# Designing a nanobody against a Brachyspira PepSY-like protein

The target is a putative beta-lactamase-inhibitor-like PepSY-like domain-containing protein from Brachyspira.

Target sequence: MKKIICTILTLSVLSIYAYGASIALSEVPSKAIAFADKYFADYYLYRATEMGGSYSLIFKGGLKIYVNSNGEWRTVDGGGEEISIAYVEDKVRNAIKKEFPDEKVISIKKNSKNYDIEFKSRRKIAVDLEGNITKKGRW

Starting nanobody, numbered sequentially along the chain: EVQLVESGGGLVQTGGSLRLSCTASGSISRFAQIGWYRQVPGTQYELVAGITYNFRTEYEDSVKGRFTISRDNAKNTLYLQMNSLKPEDTGMYYCAGLDRATGRESWGQGTQVTVSS

The predicted pose of the binder on its target:
């Protein structure tokens, strides 16, 4: 019994570290707040966490935005719901619309040379800065 | 910096109503979002009700249907109508807004709501 309780407590602690510590919204870099205001103004930001110099913005309705130490977005996670990608380069956005006009983007991750995108269908792609698309996972 | 001042707290019996007001020293429309937060001893601040710049509202599940948030941009005032109050609604209620330009929060001093059995 005590070993099981200690194991459960250990997993709870790891979960806390994975999400980081709660911080005041005023401690979030202003660039991240400006990004959320510009592209996600319909969502209420109610919590922020910090871990290792990176930040998570947590919104009512399941939207989460992960940003780096400078407040630059790295992941927008819709919690299973469609998200705007108006903030990505025209070539990338247009390539996605052209190739997948009926798909709804629910998650996007910005990497150094491309984007990882998940659709509501649970299909995944990578798109580089020139708009070249690689299908990933299940198609 | 916009200052926020709450009023309207007090002692009320279970089932009663209160209306909280939060008046801004400048334009309330400068906030990307503004809302009511409460703190109960031993807890962090929790969002009770919030409203965005474009008037979308959010509510904590336990207050849905009982509380109504609204704002009057002409009066630079945020309201919380609190109906069917329960003892678990007891706490210090704060008005707080997130400034669109600076990314900083403005917090009021709080107003106490106490709901007796």
């Amino acid at each position: 019994m005590k070993k099981i309780i200690c194991t459960i407590l250990t997993l709870s602690v790891l979960s806390i570290y994975a999400y980081g510590a709660s911080i005041a919204l005023s401690e979030v870099p202003s660039k991240a707040i400006a990004f959320a205001d510009k592209y996600f103004a319909d969502y209420y930001l109610y919590r922020a966490t910090e871990m290792g110099g990176s930040y998570s913005l947590i919104f009512k309705g399941g939207l989460k935005i992960y940003v780096n130490s400078n407040g630059e977005w790295r992941t927008v996670d819709g919690g299973g719901e469609e998200i705007s990608i108006a903030y990505v380069e025209d070539k990338v956005r247009n390539a996605i619309k052209k190739e997948f006009p009926d798909e709804k983007v629910i998650s996007i991750k910005k990497n150094s040379k491309n984007y990882d995108i998940e659709f509501k269908s649970r299909r995944k792609i990578a798109v580089d800065l020139e708009g070249n698309i690689t299908k990933k996972g299940r198609w | 910096e916009v200052q926020l001042v709450e009023s309207g707290g007090g002692l009320v019996q279970t089932g009663g109503s209160l209306r909280l007001s939060c008046t801004a020293s400048g334009s309330i429309s400068r906030f990307a979002q503004i809302g009511w937060y409460r703190q109960v001893p031993g807890t962090q601040y929790e969002l009770v009700a919030g409203i965005t710049y474009n008037f979308r509202t959010e509510y904590e599940d336990s207050v849905k249907g009982r509380f109504t948030i609204s704002r009057d941009n002409a009066k630079n005032t945020l309201y919380l109508q609190m109906n069917s109050l329960k003892p678990e609604d007891t706490g210090m209620y704060y008005c707080a807004g997130l400034d669109r330009a600076t990314g900083r929060e403005s917090w009021g001093q709080g107003t106490q709501v106490t709901v007796s059995s």

All structures and binding outcomes here are computed predictions, untested by experiment.

## The target's loop and helices

What does changing binder glycine 35 to leucine and threonine 52 to phenylalanine do to binding? Both contact target Tyr44, Gly35 through a backbone hydrogen bond. Predicted binding weakens greatly. No reliable pose emerges, perhaps because the larger side chains crowd Tyr44.

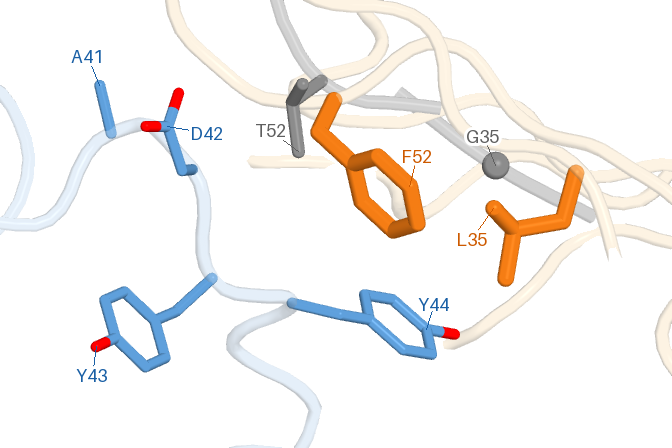
Binder glycine 35 to leucine and threonine 52 to phenylalanine near target Ala41 to Tyr44, with old side chains gray, new ones orange and target residues blue. Here and below, any dashes link polar atoms that lie close in one sampled model; the description keeps to bonds found in a majority of the models.

If we change binder isoleucine 34 to methionine, threonine 102 to asparagine and glutamate 105 to tyrosine, do we lose affinity? The first two graze target Tyr44 and Ser30, respectively; Glu105 rests on target Leu25 and hydrogen-bonds to its backbone. Yes, predicted affinity falls. The pose is uncertain, so the cause stays open.

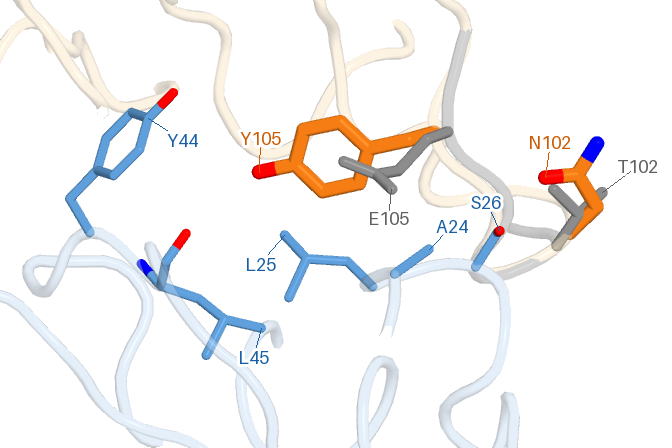
Binder glutamate 105 to tyrosine and threonine 102 to asparagine, overlaid on the earlier pose, with target Leu25, Ser26 and Tyr44.

Is binder alanine 32 to isoleucine a favourable change? This CDR1 alanine scarcely reaches target Asp37. Yes, it is predicted to be highly favourable. Ile32 lies against Asp37, probably filling a gap beside the helix, and binder Glu105 gains a backbone hydrogen bond to target Ser26. This mutant becomes the working design.

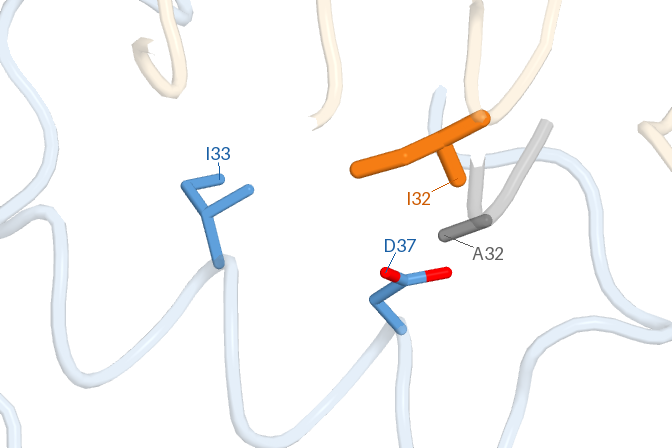
Binder alanine 32 to isoleucine, with target Ile33 and Asp37.

## CDR2 and its neighbours

What does changing binder tyrosine 53 to arginine, asparagine 54 to leucine and glutamate 58 to tyrosine do? Tyr53 has no stable contact, Asn54 hydrogen-bonds to target Asp42, and Glu58 touches target Lys60. Modelled binding strengthens, and all three carry forward. Arg53 forms a salt bridge with target Asp37 and hydrogen-bonds to its backbone, Leu54 covers target Ala41 and Asp42, and Tyr58 stays against Lys60. The charge pairing plausibly helps, but this mutant cannot apportion credit.

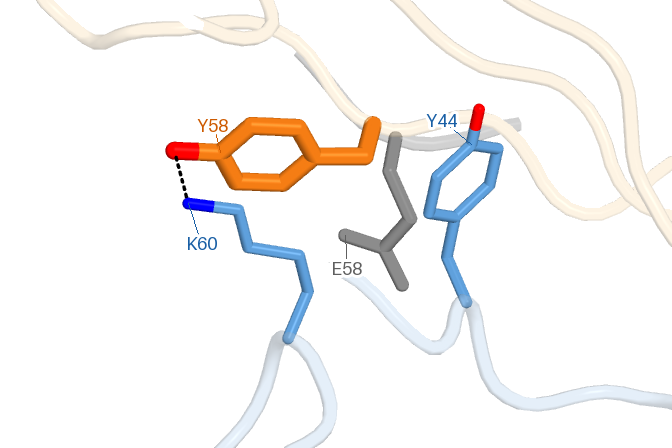
Binder glutamate 58 to tyrosine, with target Tyr44 and Lys60.

Do we lose affinity with binder glycine 50 to aspartate and arginine 104 to proline? Gly50 grazes target Tyr44, and Arg104 leans on target Ser26. Yes, predicted affinity falls sharply. There is no dependable pose; crowding Tyr44 or constraining the CDR3 backbone could be responsible.

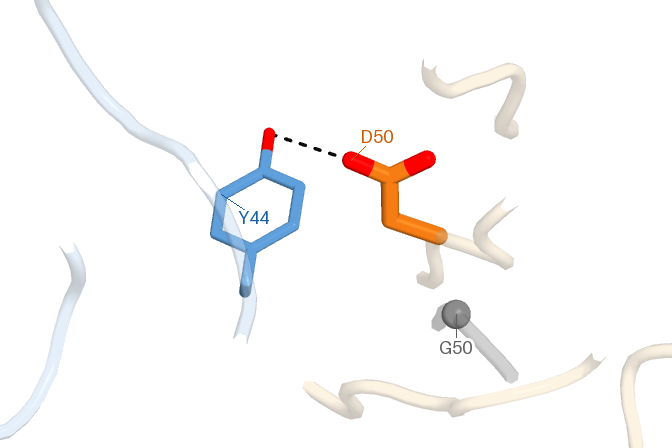
Binder glycine 50 to aspartate, with target Tyr44.

Is changing binder glutamine 33 to leucine and isoleucine 34 to phenylalanine favourable? Gln33 sits against target Tyr44 and Leu45 and hydrogen-bonds to the Leu45 backbone; Ile34 brushes Tyr44. No, the prediction is strongly unfavourable. No trustworthy pose results. Leucine's side chain cannot hydrogen-bond, though phenylalanine's bulk may also matter.

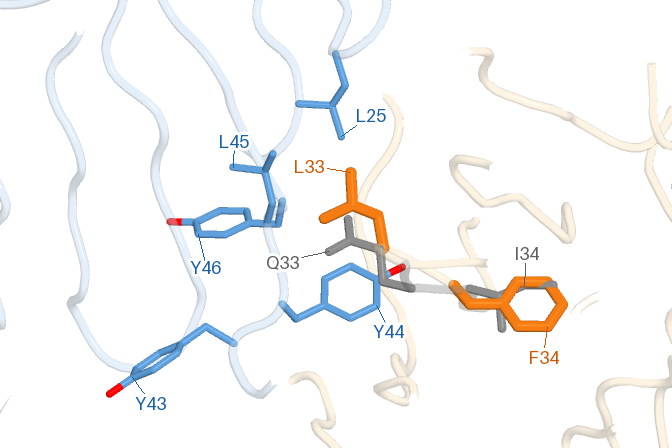
Binder glutamine 33 to leucine and isoleucine 34 to phenylalanine, overlaid on the earlier pose, with target Leu25 and Tyr43 to Tyr46.

What happens with binder glutamine 33 to isoleucine, glycine 50 to methionine and arginine 53 to aspartate? The originals contact target Tyr44 and Leu45, graze Tyr44, and pair with target Asp37, respectively. Predicted binding weakens greatly. The pose is unresolved. Asp53 might repel Asp37, but any of the three could contribute.

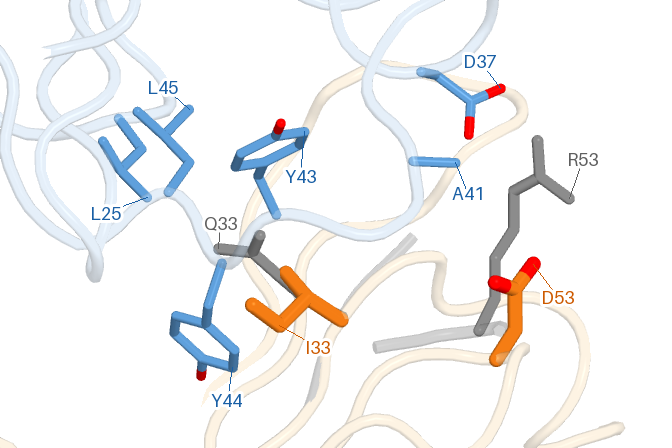
Binder glutamine 33 to isoleucine and arginine 53 to aspartate, overlaid on the earlier pose, with target Asp37, Tyr44 and Leu45.

Do we lose affinity with binder arginine 53 to glutamine, at the salt bridge to target Asp37? Yes, computed affinity falls. Gln53 hydrogen-bonds to Asp37 and touches target Ala41, but the salt bridge disappears, as do binder Glu105's hydrogen bonds to target Leu25 and Ser26. Positive charge appears valuable here.

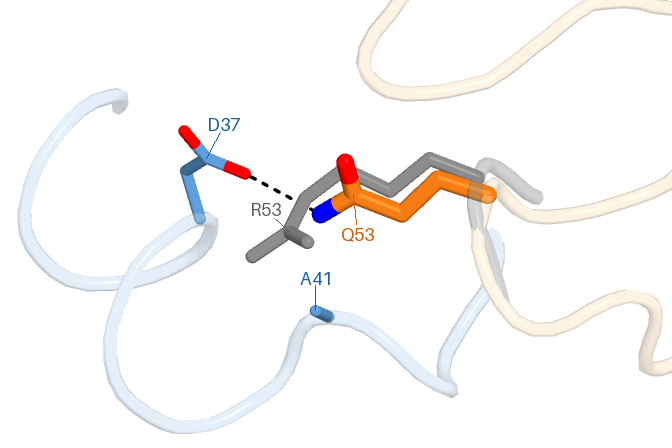
Binder arginine 53 to glutamine, with target Asp37 and Ala41.

## The helical face and Asp42

Is changing binder arginine 56 to lysine and glycine 103 to tyrosine favourable? Arg56 rests on target Asp42; Gly103, in CDR3, skims target Leu25, Ser26 and Ile33. Yes, it is predicted to be favourable, and both join the working design. Lys56 keeps the Asp42 contact, while Tyr103 spreads over target Ser30, Ile33 and Ala34 and binder Leu98 leaves Ile33. Covering this largely nonpolar patch may explain the gain, though neither substitution is tested alone.

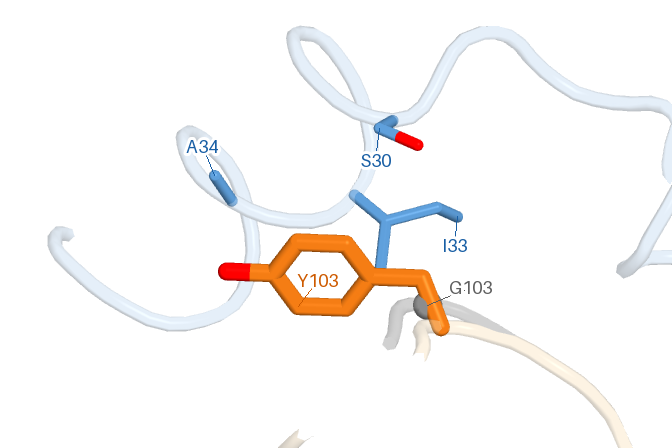
Binder glycine 103 to tyrosine, with target Ser30, Ile33 and Ala34.

What does binder isoleucine 34 to threonine do, given its light contact with target Tyr44? Nothing notable; predicted binding holds steady, and Ile34 stays. Thr34 is equally peripheral. Binder Leu98 regains target Ile33, perhaps offsetting the loss of binder Gly35's hydrogen bond and Lys56's contact.

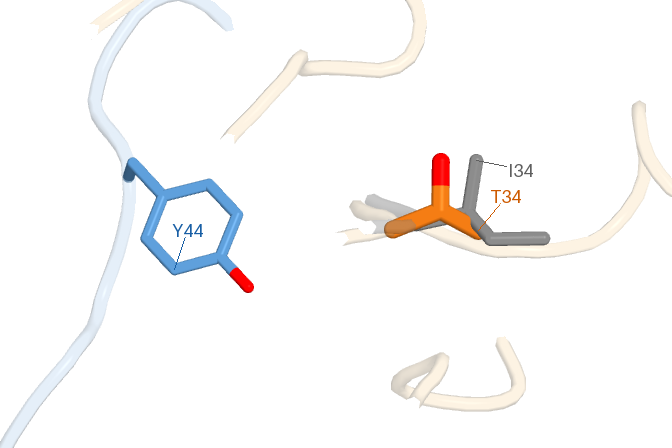
Binder isoleucine 34 to threonine, with target Tyr44.

Do we lose affinity with binder threonine 52 to lysine, leucine 54 to phenylalanine and arginine 100 to tyrosine? Thr52 lies along target Asp42 to Tyr44, Leu54 covers target Ala41 and Asp42, and Arg100 forms a salt bridge with target Asp37. Yes, predicted affinity drops steeply. Lys52 adds hydrogen bonds to the target backbone, but Phe54 loses steady contact, Tyr100 hardly reaches Asp37, and binder Tyr37 loses its hydrogen bond to Tyr44. These losses probably outweigh the additions.

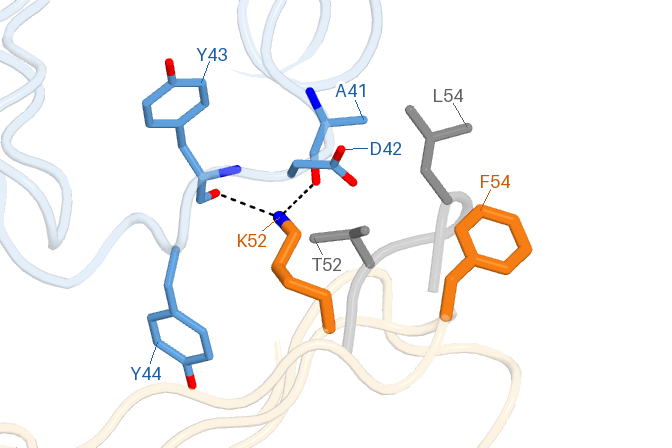
Binder threonine 52 to lysine and leucine 54 to phenylalanine, with target Ala41 to Tyr44.

## Around target Tyr44

Is binder glycine 50 to serine favourable, where glycine just brushes target Tyr44? No, it is predicted to be strongly unfavourable. Ser50 presses on Tyr44, while binder Gly35 loses its hydrogen bond, binder Leu47 leaves target Lys60, and binder Tyr58 leaves target Tyr43. Even a small side chain seems to take space that Tyr44 needs.

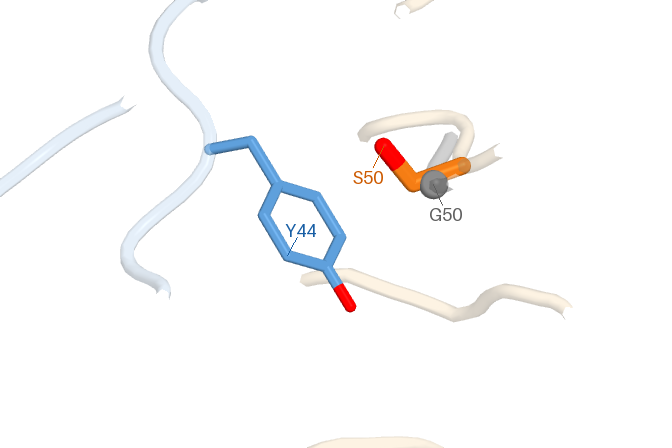
Binder glycine 50 to serine, with target Tyr44.

What does reverting binder leucine 54 to asparagine do, where leucine covers target Ala41 and Asp42? Modelled binding holds steady, and Leu54 stays. Asn54 hydrogen-bonds to Asp42, apparently a fair exchange. The earlier CDR2 gain therefore probably owes more to binder Arg53, Tyr58 or both.

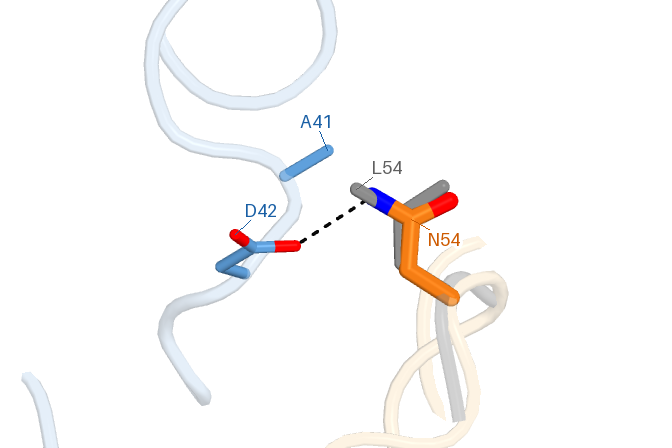
Binder leucine 54 to asparagine, with target Ala41 and Asp42.

Do we lose affinity with binder glycine 50 to leucine, again beside target Tyr44? Yes, predicted affinity falls sharply. Leu50 meets Tyr44 and the pose shifts. New contacts form, but binder Gly35's hydrogen bond and Leu47's contact with target Lys60 vanish. Polar and nonpolar replacements fare alike, suggesting that size is the problem.

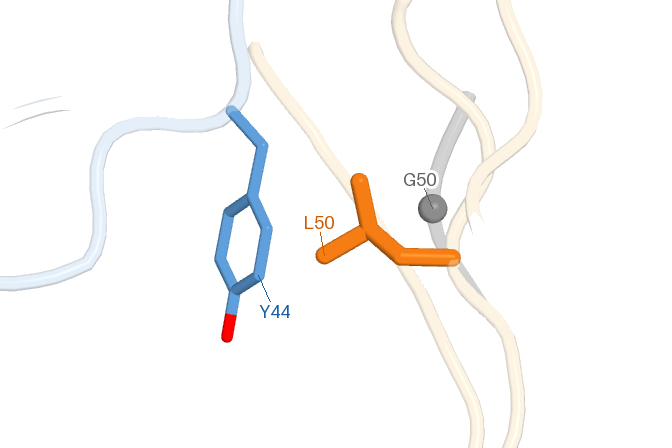
Binder glycine 50 to leucine, with target Tyr44.

Is changing binder isoleucine 34 to methionine and glycine 35 to proline favourable? Ile34 grazes target Tyr44, and Gly35's backbone hydrogen-bonds to it. No, the prediction is unfavourable. Both replacements only skim Tyr44, and binder Tyr37 and Leu47 lose their hold on it. Proline lacks a backbone NH and may disturb this pocket, though methionine cannot be excluded.

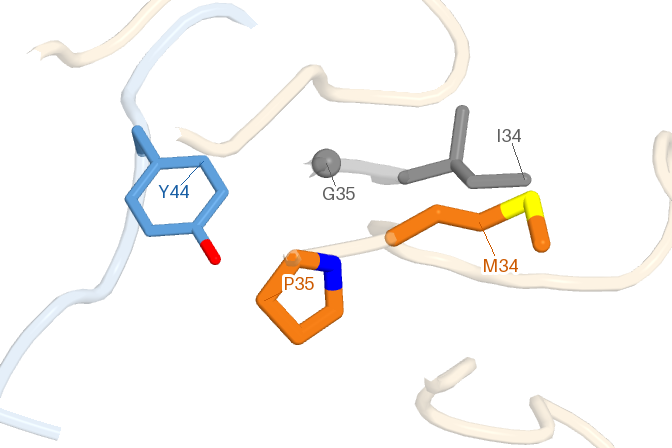
Binder glycine 35 to proline and isoleucine 34 to methionine, with target Tyr44.

What does changing binder glycine 50 to leucine, tyrosine 59 to serine and tyrosine 103 to phenylalanine do? Gly50 and Tyr59 lightly touch target Tyr44 and Lys60, respectively; Tyr103 covers target Ser30, Ile33 and Ala34. Predicted binding weakens greatly. Phe103 keeps those contacts and Ser59 makes no lasting ones, while Leu50 meets Tyr44 and the pose shifts. Leu50 alone does similar damage, making it the likely cause.

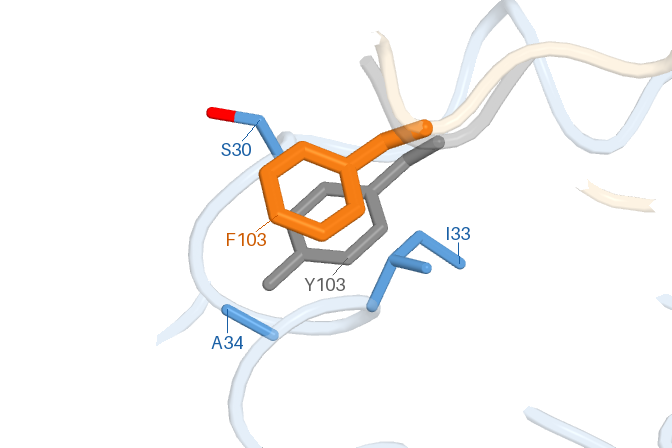
Binder tyrosine 103 to phenylalanine, with the old binder overlaid on the new pose, beside target Ser30, Ile33 and Ala34.

## The whole interface

The best design carries Ile32, Arg53, Leu54, Lys56, Tyr58 and Tyr103. Its predicted binding is far better than the starting nanobody's, with a confidently modelled interface.

Its sequence: EVQLVESGGGLVQTGGSLRLSCTASGSISRFIQIGWYRQVPGTQYELVAGITRLFKTYYEDSVKGRFTISRDNAKNTLYLQMNSLKPEDTGMYYCAGLDRATYRESWGQGTQVTVSS

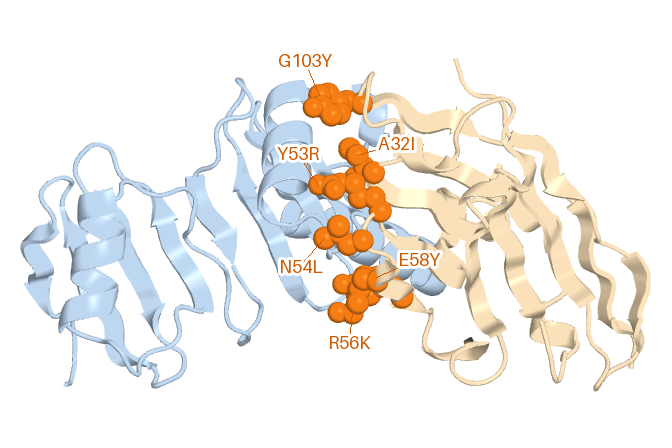
The final complex, with the target pale blue, the binder pale orange and side chains that differ from the start as orange spheres.

The predictions favour a pocket for target Tyr44, lined by binder Gln33, Gly35, Tyr37, Leu47, Thr52 and Tyr58, with Gly50 leaving room. Avoid side chains at binder position 50. Keep Gln33 and Gly35 too, although their replacements fare poorly only in combinations.

At target Asp37, the predictions favour nonpolar contact from binder Ile32 and positive charge from Arg53, alongside Arg100's salt bridge; avoid neutralising Arg53. On the helical surface, they favour a design with an aromatic ring at binder position 103 over target Ser30, Ile33 and Ala34, and Glu105 beside target Leu25 and Ser26. There is more freedom at binder position 34, which accepts isoleucine or threonine, and at position 54, which accepts leucine or asparagine.